# Side-chain swaps in an antibody Fv against bacterial YjdM

The target was a bacterial YjdM C-terminal domain-containing protein: MAEDRRVWKDAFGNELKDGDSVTAIKDLKVRGSSSVVKVGTKVKNIRLSEGDHDIDCKIEGFGAMQLKSEYIKKA

The starting Fv, with its heavy (H:) and light (L:) chains each numbered sequentially: VH: QVQLVQSGAEVKKPGASVKVSCKVSGYTLTDLNTHWVRQAPGKGLEWMGGFYSVNDIIIYAQKFQGRVTMTEDTSTDTAYMELSSLRSEDTAVYYCATEPTDDDEELGDVPWGRGTLVTVSS VL: QSALTQPPSASGSPGQSVTISCTGTSSDDGDIGDVSWYQQHPGKAPKLMIYEVSKRPSGVPDRFSGSKSGNTASLTVSGLQAEDEADYYCSSDAGSDDLIVFGTGTKVTVL

In silico complex, binder last:
């Protein structure tokens, strides 16, 4: 029995796993000019997501967040 | 002008899930940030989370993390909020509300949806 | 999560002014951040009255005004009319745990 298995990769093709640490590779706007995840922000202990978004994480000042892996690099 | 049309009232048992829809017309959903807010009978407003379209980011309120999922279907301009493991305390009116993603765009006639009553009872 | 503190009620006679406070917990420098105000009549959805502290959406009369000082924002309704009797909620984007937090709500009564 063959299983198709999704592989999550960062913006540079590195494979992601639950618990990884990543960094933002660009500024990520949320709301207005004051609610921005700055490039270089380190995000620890990610969880992989099956939906349209790639990872679940928590970022101080924003709370629980889902975002796309194209905006992050494995640390 | 923007209109938000929400799905109809739901009656659920404890432990079930509910998925509420919010169809946007008069605007493209990808040009909006979409928030979900609930209000239990006789209580105040409670932010559940938001879908922020510029970088396609979803942020959940800590209270609902792990039980709420927010998704959008851009082909139909419809936002969805799904709340799982329902309890009687989740009985509330659930609203969708939008704002333009463009900082320079003045907020004008961007209404809330009329709300979706979800009743959780055994 | 902590709600922003509002008085539970406020009242005024027609033609007078009512001011509602909205006080947050100081998280950085005692700044409540960007504040919005919503009006809600019974059985209706909330309606945005003020955003970014003091801006009015199109169609909101200028007798609704907003301001802030440090960790406290205020909504003033001048020239009070019967239809202004409603619940009013503030919201802020300066929350520490959640990105958005609402106030506890204020019932405005027109006497």
């Amino acid at each position: 029995m063959a299983e198709d298995r999704r592989v999550w990769k960062d913006a540079f093709g590195n494979e992601l796993k639950d618990g990884d640490s990543v960094t933002a590779i660009k500024d990520l706007k949320v709301r207005g000019s004051s609610s921005v995840v700055k490039v270089g922000t380190k995000v620890k202990n990610i969880r992989l997501s099956e939906g349209d978004h790639d990872i679940d994480c928590k970022i101080e000042g924003f709370g629980a967040m889902q975002l796309k892996s194209e905006y992050i690099k494995k640390a | 002008q923007v209109q938000l049309v929400q799905s109809g009232a739901e009656v659920k048992k404890p432990g079930a899930s509910v998925k509420v829809s919010c169809k946007v017309s008069g605007y493209t959903l990808t040009d909006l940030n979409t928030h979900w807010v609930r209000q239990a009978p006789g209580k105040g407003l409670e932010w559940m989370g938001g879908f922020y379209s510029v970088n396609d980011i979803i942020i959940y309120a800590q209270k609902f993390q792990g039980r709420v999922t927010m998704t959008e279907d851009t082909s139909t301009d419809t936002a969805y909020m799904e709340l799982s493991s329902l309890r009687s305390e989740d009985t509330a009116v659930y609203y969708c509300a939008t704002e333009p993603t463009d900082d320079d765009e003045e907020l004008g006639d961007v209404p809330w949806g009329r709300g979706t009553l979800v009743t959780v009872s055994s | 999560q902590s709600a922003l503190t509002q008085p539970p009620s406020a009242s005024g006679s027609p033609g007078q002014s009512v001011t509602i406070s909205c006080t947050g917990t100081s998280s950085d420098d005692g700044d409540i951040g960007d504040v919005s105000w919503y009006q809600q009549h019974p059985g209706k959805a909330p309606k945005l009255m003020i955003y970014e502290v003091s801006k009015r959406p199109s169609g909101v009369p200028d007798r609704f005004s907003g301001s802030k000082s440090g960790n406290t924002a205020s909504l003033t309704v001048s020239g009070l009319q019967a239809e202004d009797e409603a619940d009013y909620y503030c919201s802020s984007d300066a929350g520490s745990d959640d990105l958005i937090v609402f106030g506890t709500g204020t019932k405005v009564t027109v006497l």

Every structure here, and every gain, loss or lack of change, was estimated by computation rather than measured.

## The heavy-chain CDR2 and light-chain CDR3

The first mutant was H:I59D/L:I100F. H:Ile59 had rested against target residues Val30, Phe62 and Met65, and L:Ile100 against the target's Arg31 (target residues carry no prefix). The pair was predicted to be very harmful. No reliable binding pose emerged. Burying a carboxylate among hydrophobic side chains was probably costly, though the bulkier phenylalanine may have contributed.

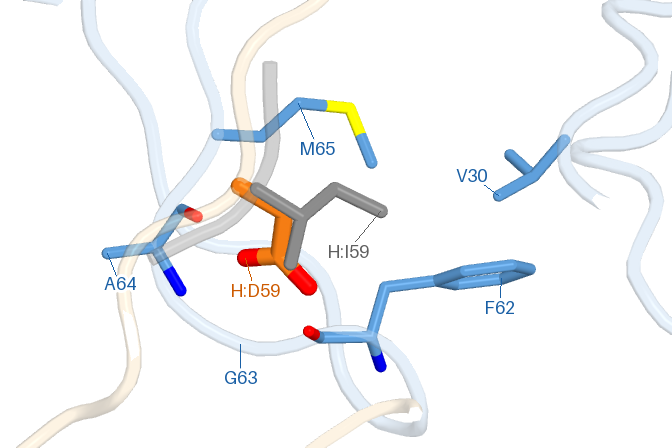
H:I59D overlaid on the earlier pose near Val30, Phe62 and Met65, with the old side chain gray, the new one orange and target residues blue. Dashes in these pictures mark polar contacts in a single prediction; the text follows the consensus of the predictions, so the two can differ.

H:Y52R/H:I58L replaced a tyrosine lying against Val30 and Arg31, and an isoleucine that touched His53 and hydrogen-bonded backbone to backbone with Gln66. It came out far behind in the prediction. The complex could not be modelled with confidence, perhaps because the new arginine brought a positive charge up against Arg31.

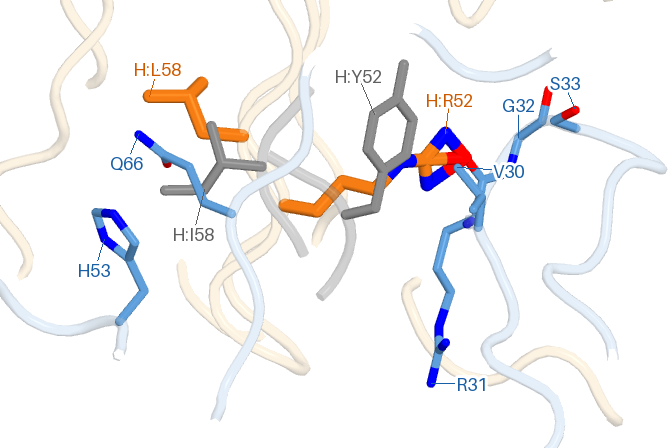
H:Y52R/H:I58L with Val30, Arg31, His53 and Gln66.

H:I59L, on its own, changed the branching of the side chain that met Val30, Phe62 and Met65. It was expected to reduce affinity. Leucine kept Phe62 and Met65 but lost Val30, and the salt bridge from H:Glu99 to Arg31 disappeared as other loop residues approached that arginine. The patch seemed to select for shape as well as hydrophobicity.

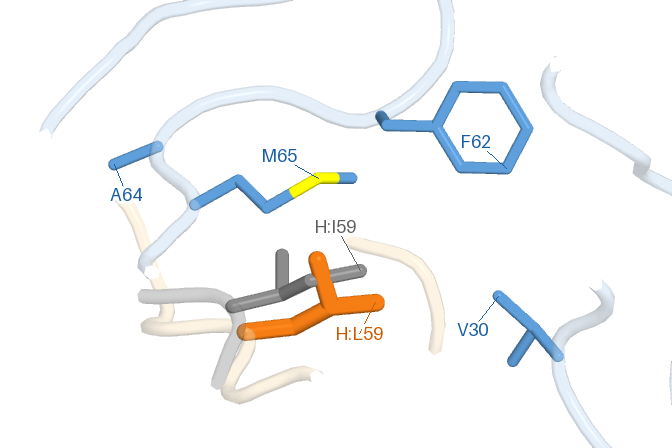
H:I59L beside Val30, Phe62 and Met65.

In H:I57V/L:D93N, the original isoleucine had contacted Met65 and the aspartate had formed a salt bridge with Arg31. This mutant fell behind the starting design in the prediction. Valine touched Leu28 and Leu67 as well as Met65, while asparagine turned to Gly32 and Ser33. Arg31 also lost H:Glu99, and H:Ile59 left Val30. The weakened charge pairing plausibly outweighed the valine's added packing.

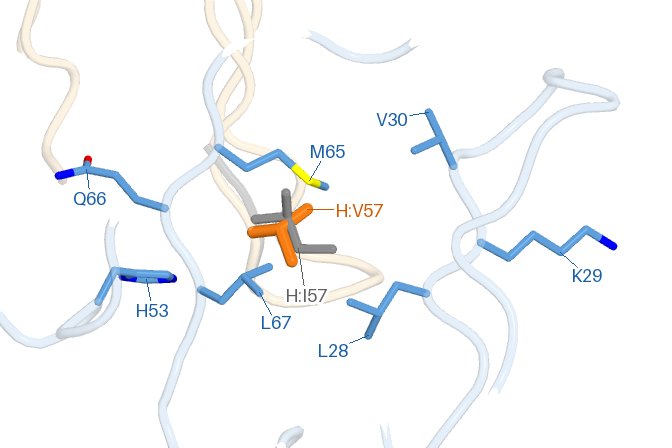
H:I57V among Leu28, Met65 and Leu67.

H:Y52F removed only the hydroxyl from the ring that lay against Val30 and Arg31. The swap was predicted to be helpful, and this mutant became the current lead. Phenylalanine retained both contacts, and L:Leu99 now reached Arg31 too. The hydroxyl had shown no hydrogen bond to the target, so removing it may have avoided burying an unpaired polar group.

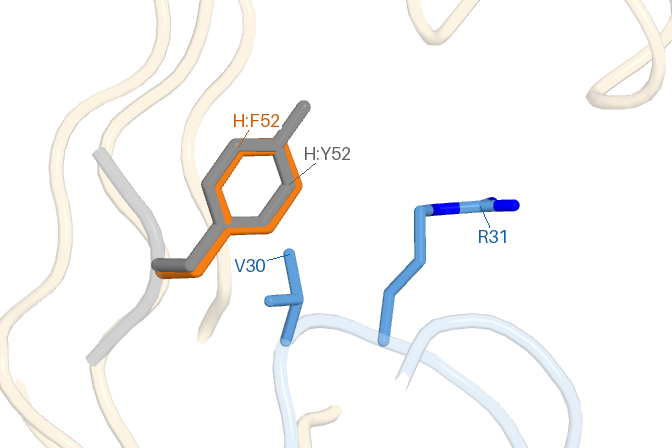
H:Y52F next to Val30 and Arg31.

## Around Lys29 and Arg31

H:H35W/H:N55L altered a histidine that only grazed Arg31 and an asparagine that touched Leu28 and hydrogen-bonded to the Lys29 backbone. Affinity was expected to drop sharply. Tryptophan found no stable target contact, and leucine lay along Lys26, Asp27 and Leu28 without the hydrogen bond. H:Phe52, H:Val54 and H:Ile59 each lost a partner, suggesting that the loop had been displaced, possibly by the large tryptophan.

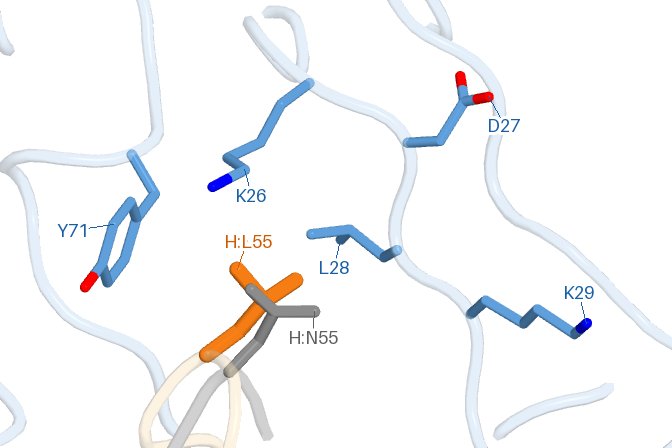
H:N55L near Lys26, Asp27, Leu28 and Lys29.

H:T101V/H:D103N changed the heavy-chain CDR3. The backbone of H:Thr101 had hydrogen-bonded to Lys29, while H:Asp103 formed a salt bridge with that lysine and touched Gly32. The prediction put this mutant far behind the current lead. Its placement on the target was uncertain. Removing the charge facing Lys29 was a likely cause, although valine could also have disturbed the loop.

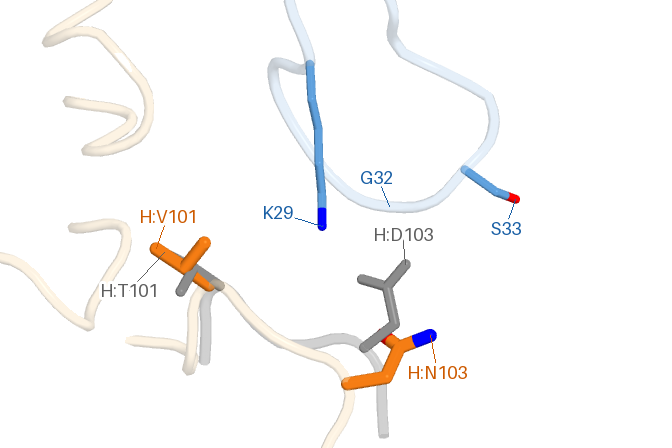
H:T101V/H:D103N overlaid on the earlier pose near Lys29, Gly32 and Ser33.

Next came H:F52L/L:L99Q. H:Phe52 had covered Val30 and Arg31, and L:Leu99 had touched Arg31 and Phe62. Together the swaps were predicted to be strongly harmful. No dependable pose was found. Trading a flat ring for a smaller side chain, and a leucine for a polar amide, probably eroded the nonpolar packing around Arg31.

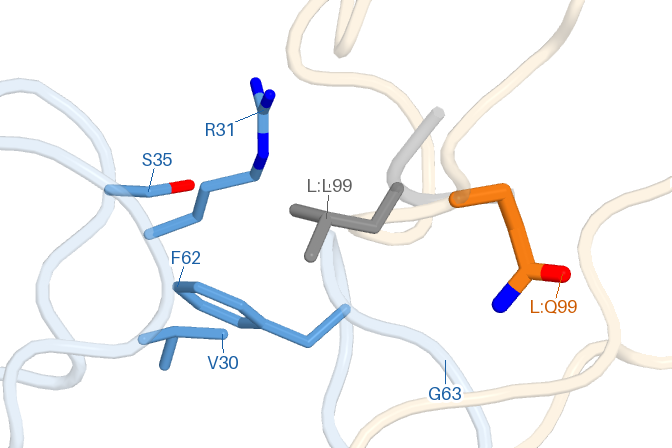
L:L99Q near Arg31 and Phe62.

## His53, Lys68 and the interface rim

H:D56N/L:D97K replaced two aspartates. H:Asp56 had hydrogen-bonded to His53 and formed a salt bridge with Lys68, whereas L:Asp97 merely brushed Gly63. A large reduction in affinity was expected. The model gave no convincing complex. Asparagine can hydrogen-bond but cannot balance a lysine's charge, which may explain the result, though the light-chain charge reversal was not tested separately.

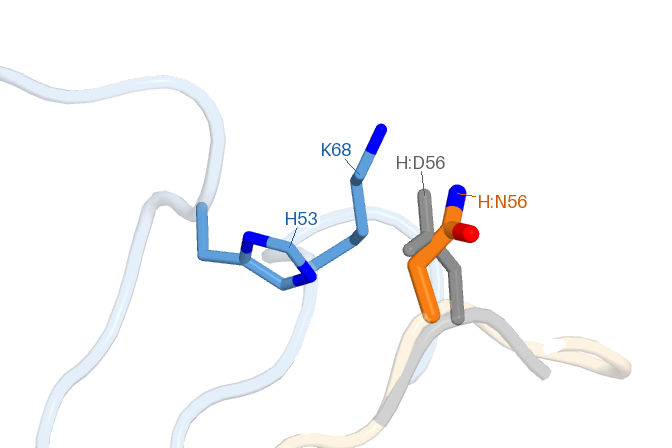
H:D56N overlaid on the earlier pose beside His53 and Lys68.

H:V54E/L:S96K swapped a valine that leaned on Lys29 and a serine with no lasting target contact. It came out ahead in the prediction and became the current lead, retaining H:Y52F. Glutamate kept the packing against Lys29 and added a salt bridge, a natural fit for a lysine's nonpolar stem and charged tip. L:Lys96 made a backbone-to-backbone hydrogen bond with Gly61, and L:Asp93 gained a hydrogen bond to Ser34. Either swap could have supplied the benefit.

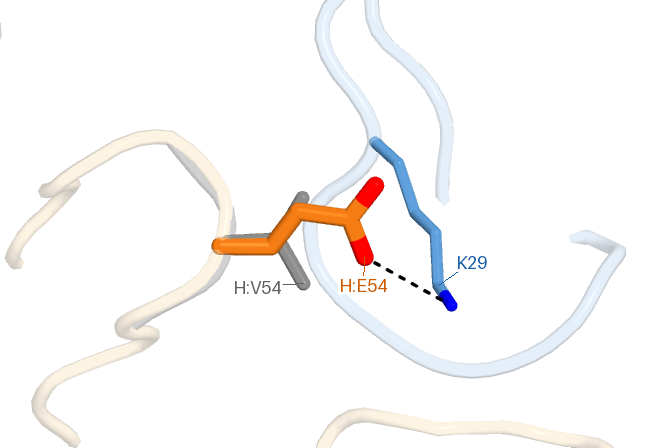
H:V54E beside Lys29.

H:F52Y/H:N55D restored the hydroxyl to the ring against Val30 and Arg31, and put a charge on the residue that touched Leu28 and the Lys29 backbone. The combination was predicted to be very harmful. Both positions kept their contacts, and aspartate added a salt bridge to Lys26, but H:Thr101 and H:Asp103 lost their bonds to Lys29. Tyrosine had already looked less favorable than phenylalanine, and another acid beside H:Glu54 and H:Asp56 may have crowded too much negative charge together.

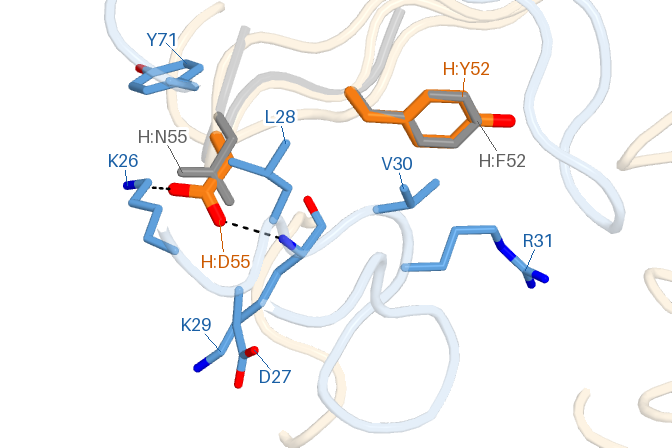
H:F52Y/H:N55D with Lys26, Leu28, Lys29, Val30 and Arg31.

## The side chains surrounding Arg31

In H:E99N/L:D97E, the heavy-chain glutamate had paired with Arg31, while the light-chain aspartate sat at the fringe of Phe62 and Gly63. The mutant finished far behind in the prediction. L:Glu97 remained marginal, and H:Asn99 held no steady contact. Arg31 also lost L:Asp93, L:Leu99 and L:Ile100, suggesting that H:Glu99 had helped position the arginine for the light chain.

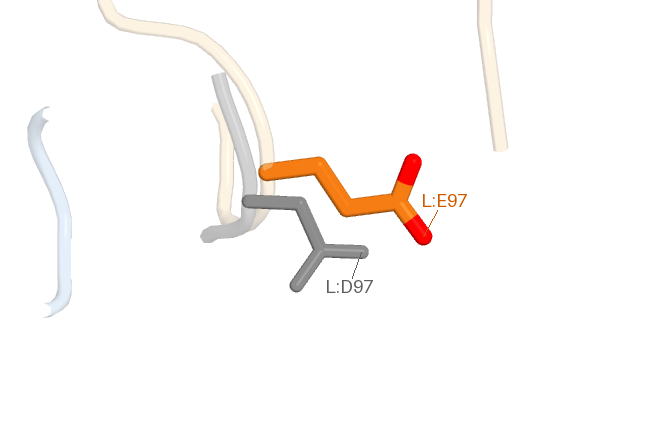
L:D97E, with no target residue close enough to be drawn.

H:E99R/L:I100L reversed the charge of that same salt-bridging glutamate and reshaped the isoleucine touching Arg31. It was expected to reduce affinity greatly. Neither new side chain engaged the target consistently, H:Phe52 left Arg31, and H:Glu54 left Lys29. Both replacements of H:Glu99 thus pointed to a need for negative charge here, with arginine probably adding repulsion.

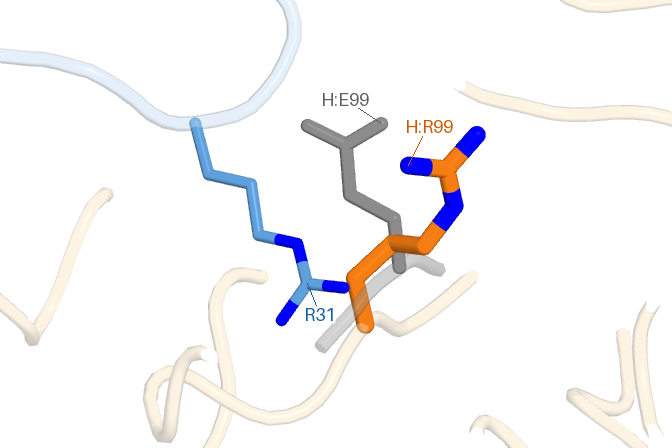
H:E99R near Arg31.

## The heavy-chain CDR2 and its neighbors

H:F52I/H:I58R replaced the ring on Val30 and Arg31 and the isoleucine that contacted His53 and the Gln66 backbone. The prediction was of considerable harm. Arginine kept those contacts and added a salt bridge to Asp52 and a hydrogen bond to His53. However, H:Ile52 reached only Val30, H:Phe51 lost His53, and H:Asn55 let go of Leu28 and Lys29. The new polar bonds apparently could not compensate for the disrupted packing.

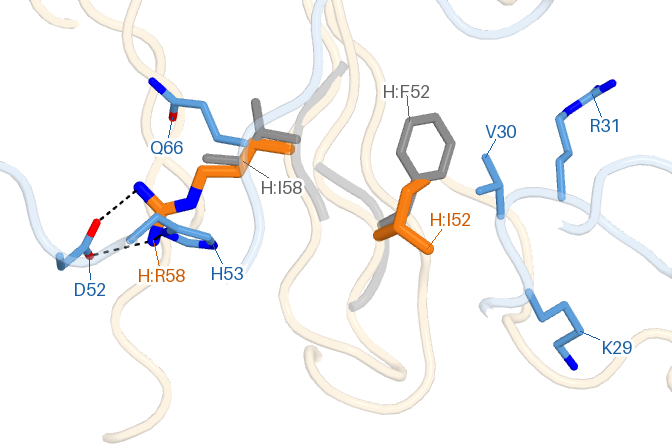
H:F52I/H:I58R with Val30, Arg31, Asp52, His53 and Gln66.

H:I57E/L:L99Y altered the isoleucine against Met65 and the leucine against Arg31 and Phe62. It trailed the current lead by a wide predicted margin. No trustworthy pose was obtained. Glutamate was probably ill suited to the hydrophobic surface around Met65, and tyrosine may have been too large for the leucine's space.

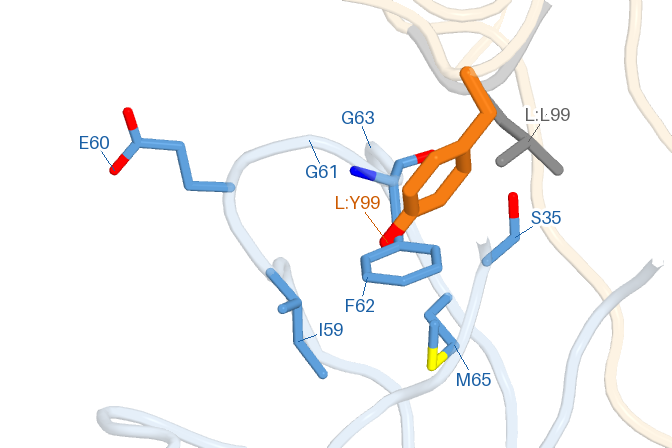
L:L99Y overlaid on the earlier pose near Gly61, Phe62 and Met65.

H:N55Y/H:E106D changed the asparagine on Leu28 and the Lys29 backbone, along with a glutamate that had no stable target contact. The pair was expected to enhance affinity, and both swaps joined the current lead. Tyrosine gave up the hydrogen bond but spread across Lys26, Leu28, Lys29 and Tyr71, while H:Asp106 stayed uninvolved. The broad ring, reaching further than leucine had, was the likelier source of the gain, though an indirect effect of H:E106D remained possible.

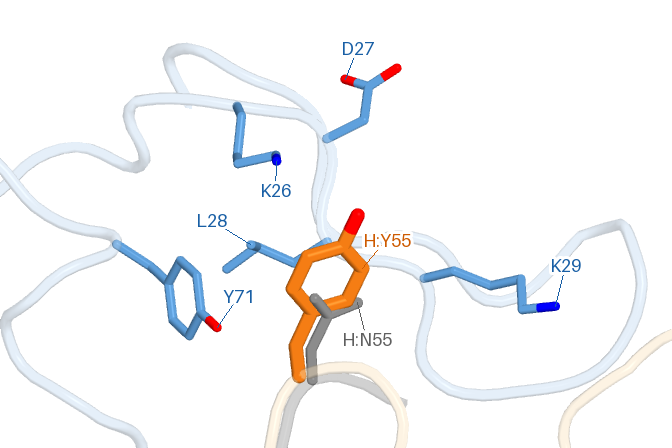
H:N55Y among Lys26, Leu28, Lys29 and Tyr71.

H:F52M/L:I100R replaced two side chains that had flanked Arg31, the first also touching Val30. This mutant was predicted to be highly harmful. Methionine kept only Val30, and the new arginine hydrogen-bonded to the Arg31 backbone. The heavy-chain CDR3 gained contacts with Arg31, but H:Glu54 lost Lys29 and H:Asp56 lost a hydrogen bond to His53. As with isoleucine, a nonaromatic residue at heavy-chain position 52 seemed unable to span both Val30 and Arg31.

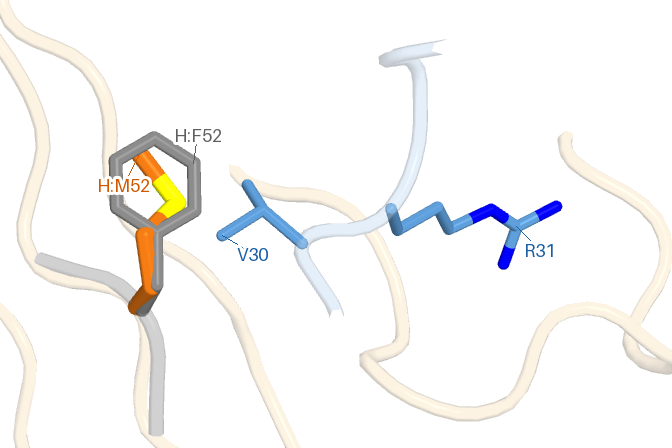
H:F52M next to Val30 and Arg31.

H:N33D/H:T101H changed an asparagine that skimmed Val30 and Arg31 and the threonine whose backbone bonded to Lys29. It came out behind in the prediction. Aspartate only brushed Val30, forming no salt bridge with Arg31, and histidine made no steady contact. H:Glu54 again lost Lys29, and H:Asp56 a hydrogen bond to His53. The larger histidine may have unsettled the arrangement around Lys29.

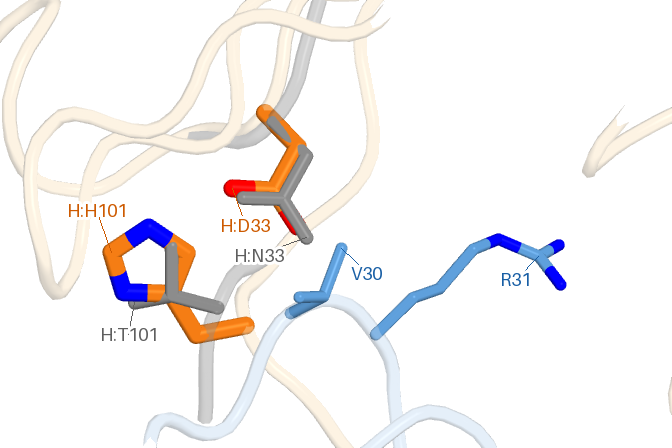
H:N33D/H:T101H near Val30 and Arg31.

## The whole interface

The best design carried H:Y52F/H:V54E/H:N55Y/H:E106D/L:S96K. It came out far ahead of the start in the prediction, with a confidently modelled interface.

Its sequence was: VH: QVQLVQSGAEVKKPGASVKVSCKVSGYTLTDLNTHWVRQAPGKGLEWMGGFFSEYDIIIYAQKFQGRVTMTEDTSTDTAYMELSSLRSEDTAVYYCATEPTDDDEDLGDVPWGRGTLVTVSS VL: QSALTQPPSASGSPGQSVTISCTGTSSDDGDIGDVSWYQQHPGKAPKLMIYEVSKRPSGVPDRFSGSKSGNTASLTVSGLQAEDEADYYCSSDAGKDDLIVFGTGTKVTVL

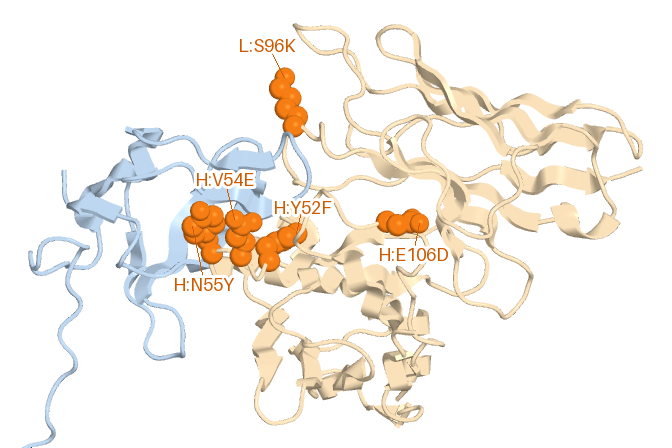
The final complex, with the target pale blue, the binder pale orange and side chains that differ from the start as orange spheres.

The predictions favored a binder that met the target's basic residues with well-placed acids: H:Glu99 and L:Asp93 for Arg31, H:Glu54 and H:Asp103 for Lys29, and H:Asp56 for Lys68 and His53. They also favored close nonpolar packing, with phenylalanine at H:52 across Val30 and Arg31, tyrosine at H:55 over Leu28 and Tyr71, and isoleucine at H:59 against Val30, Phe62 and Met65. H:Ile57, L:Leu99 and L:Ile100 completed that packing, while H:Ile58 and H:Tyr60 bonded to the backbone of the strand containing Ala64 and Gln66.

The changes to avoid, by these predictions, were neutralizing the salt-bridging acids, placing positive charge near Arg31, putting charged or polar groups in the hydrophobic patch, and removing the ring at H:52. Only the preferences for phenylalanine over tyrosine at H:52 and isoleucine over leucine at H:59 came from single swaps, so the rest were less certain. A new salt bridge was not enough to improve a mutant that lost its existing hold on Lys29 or Arg31.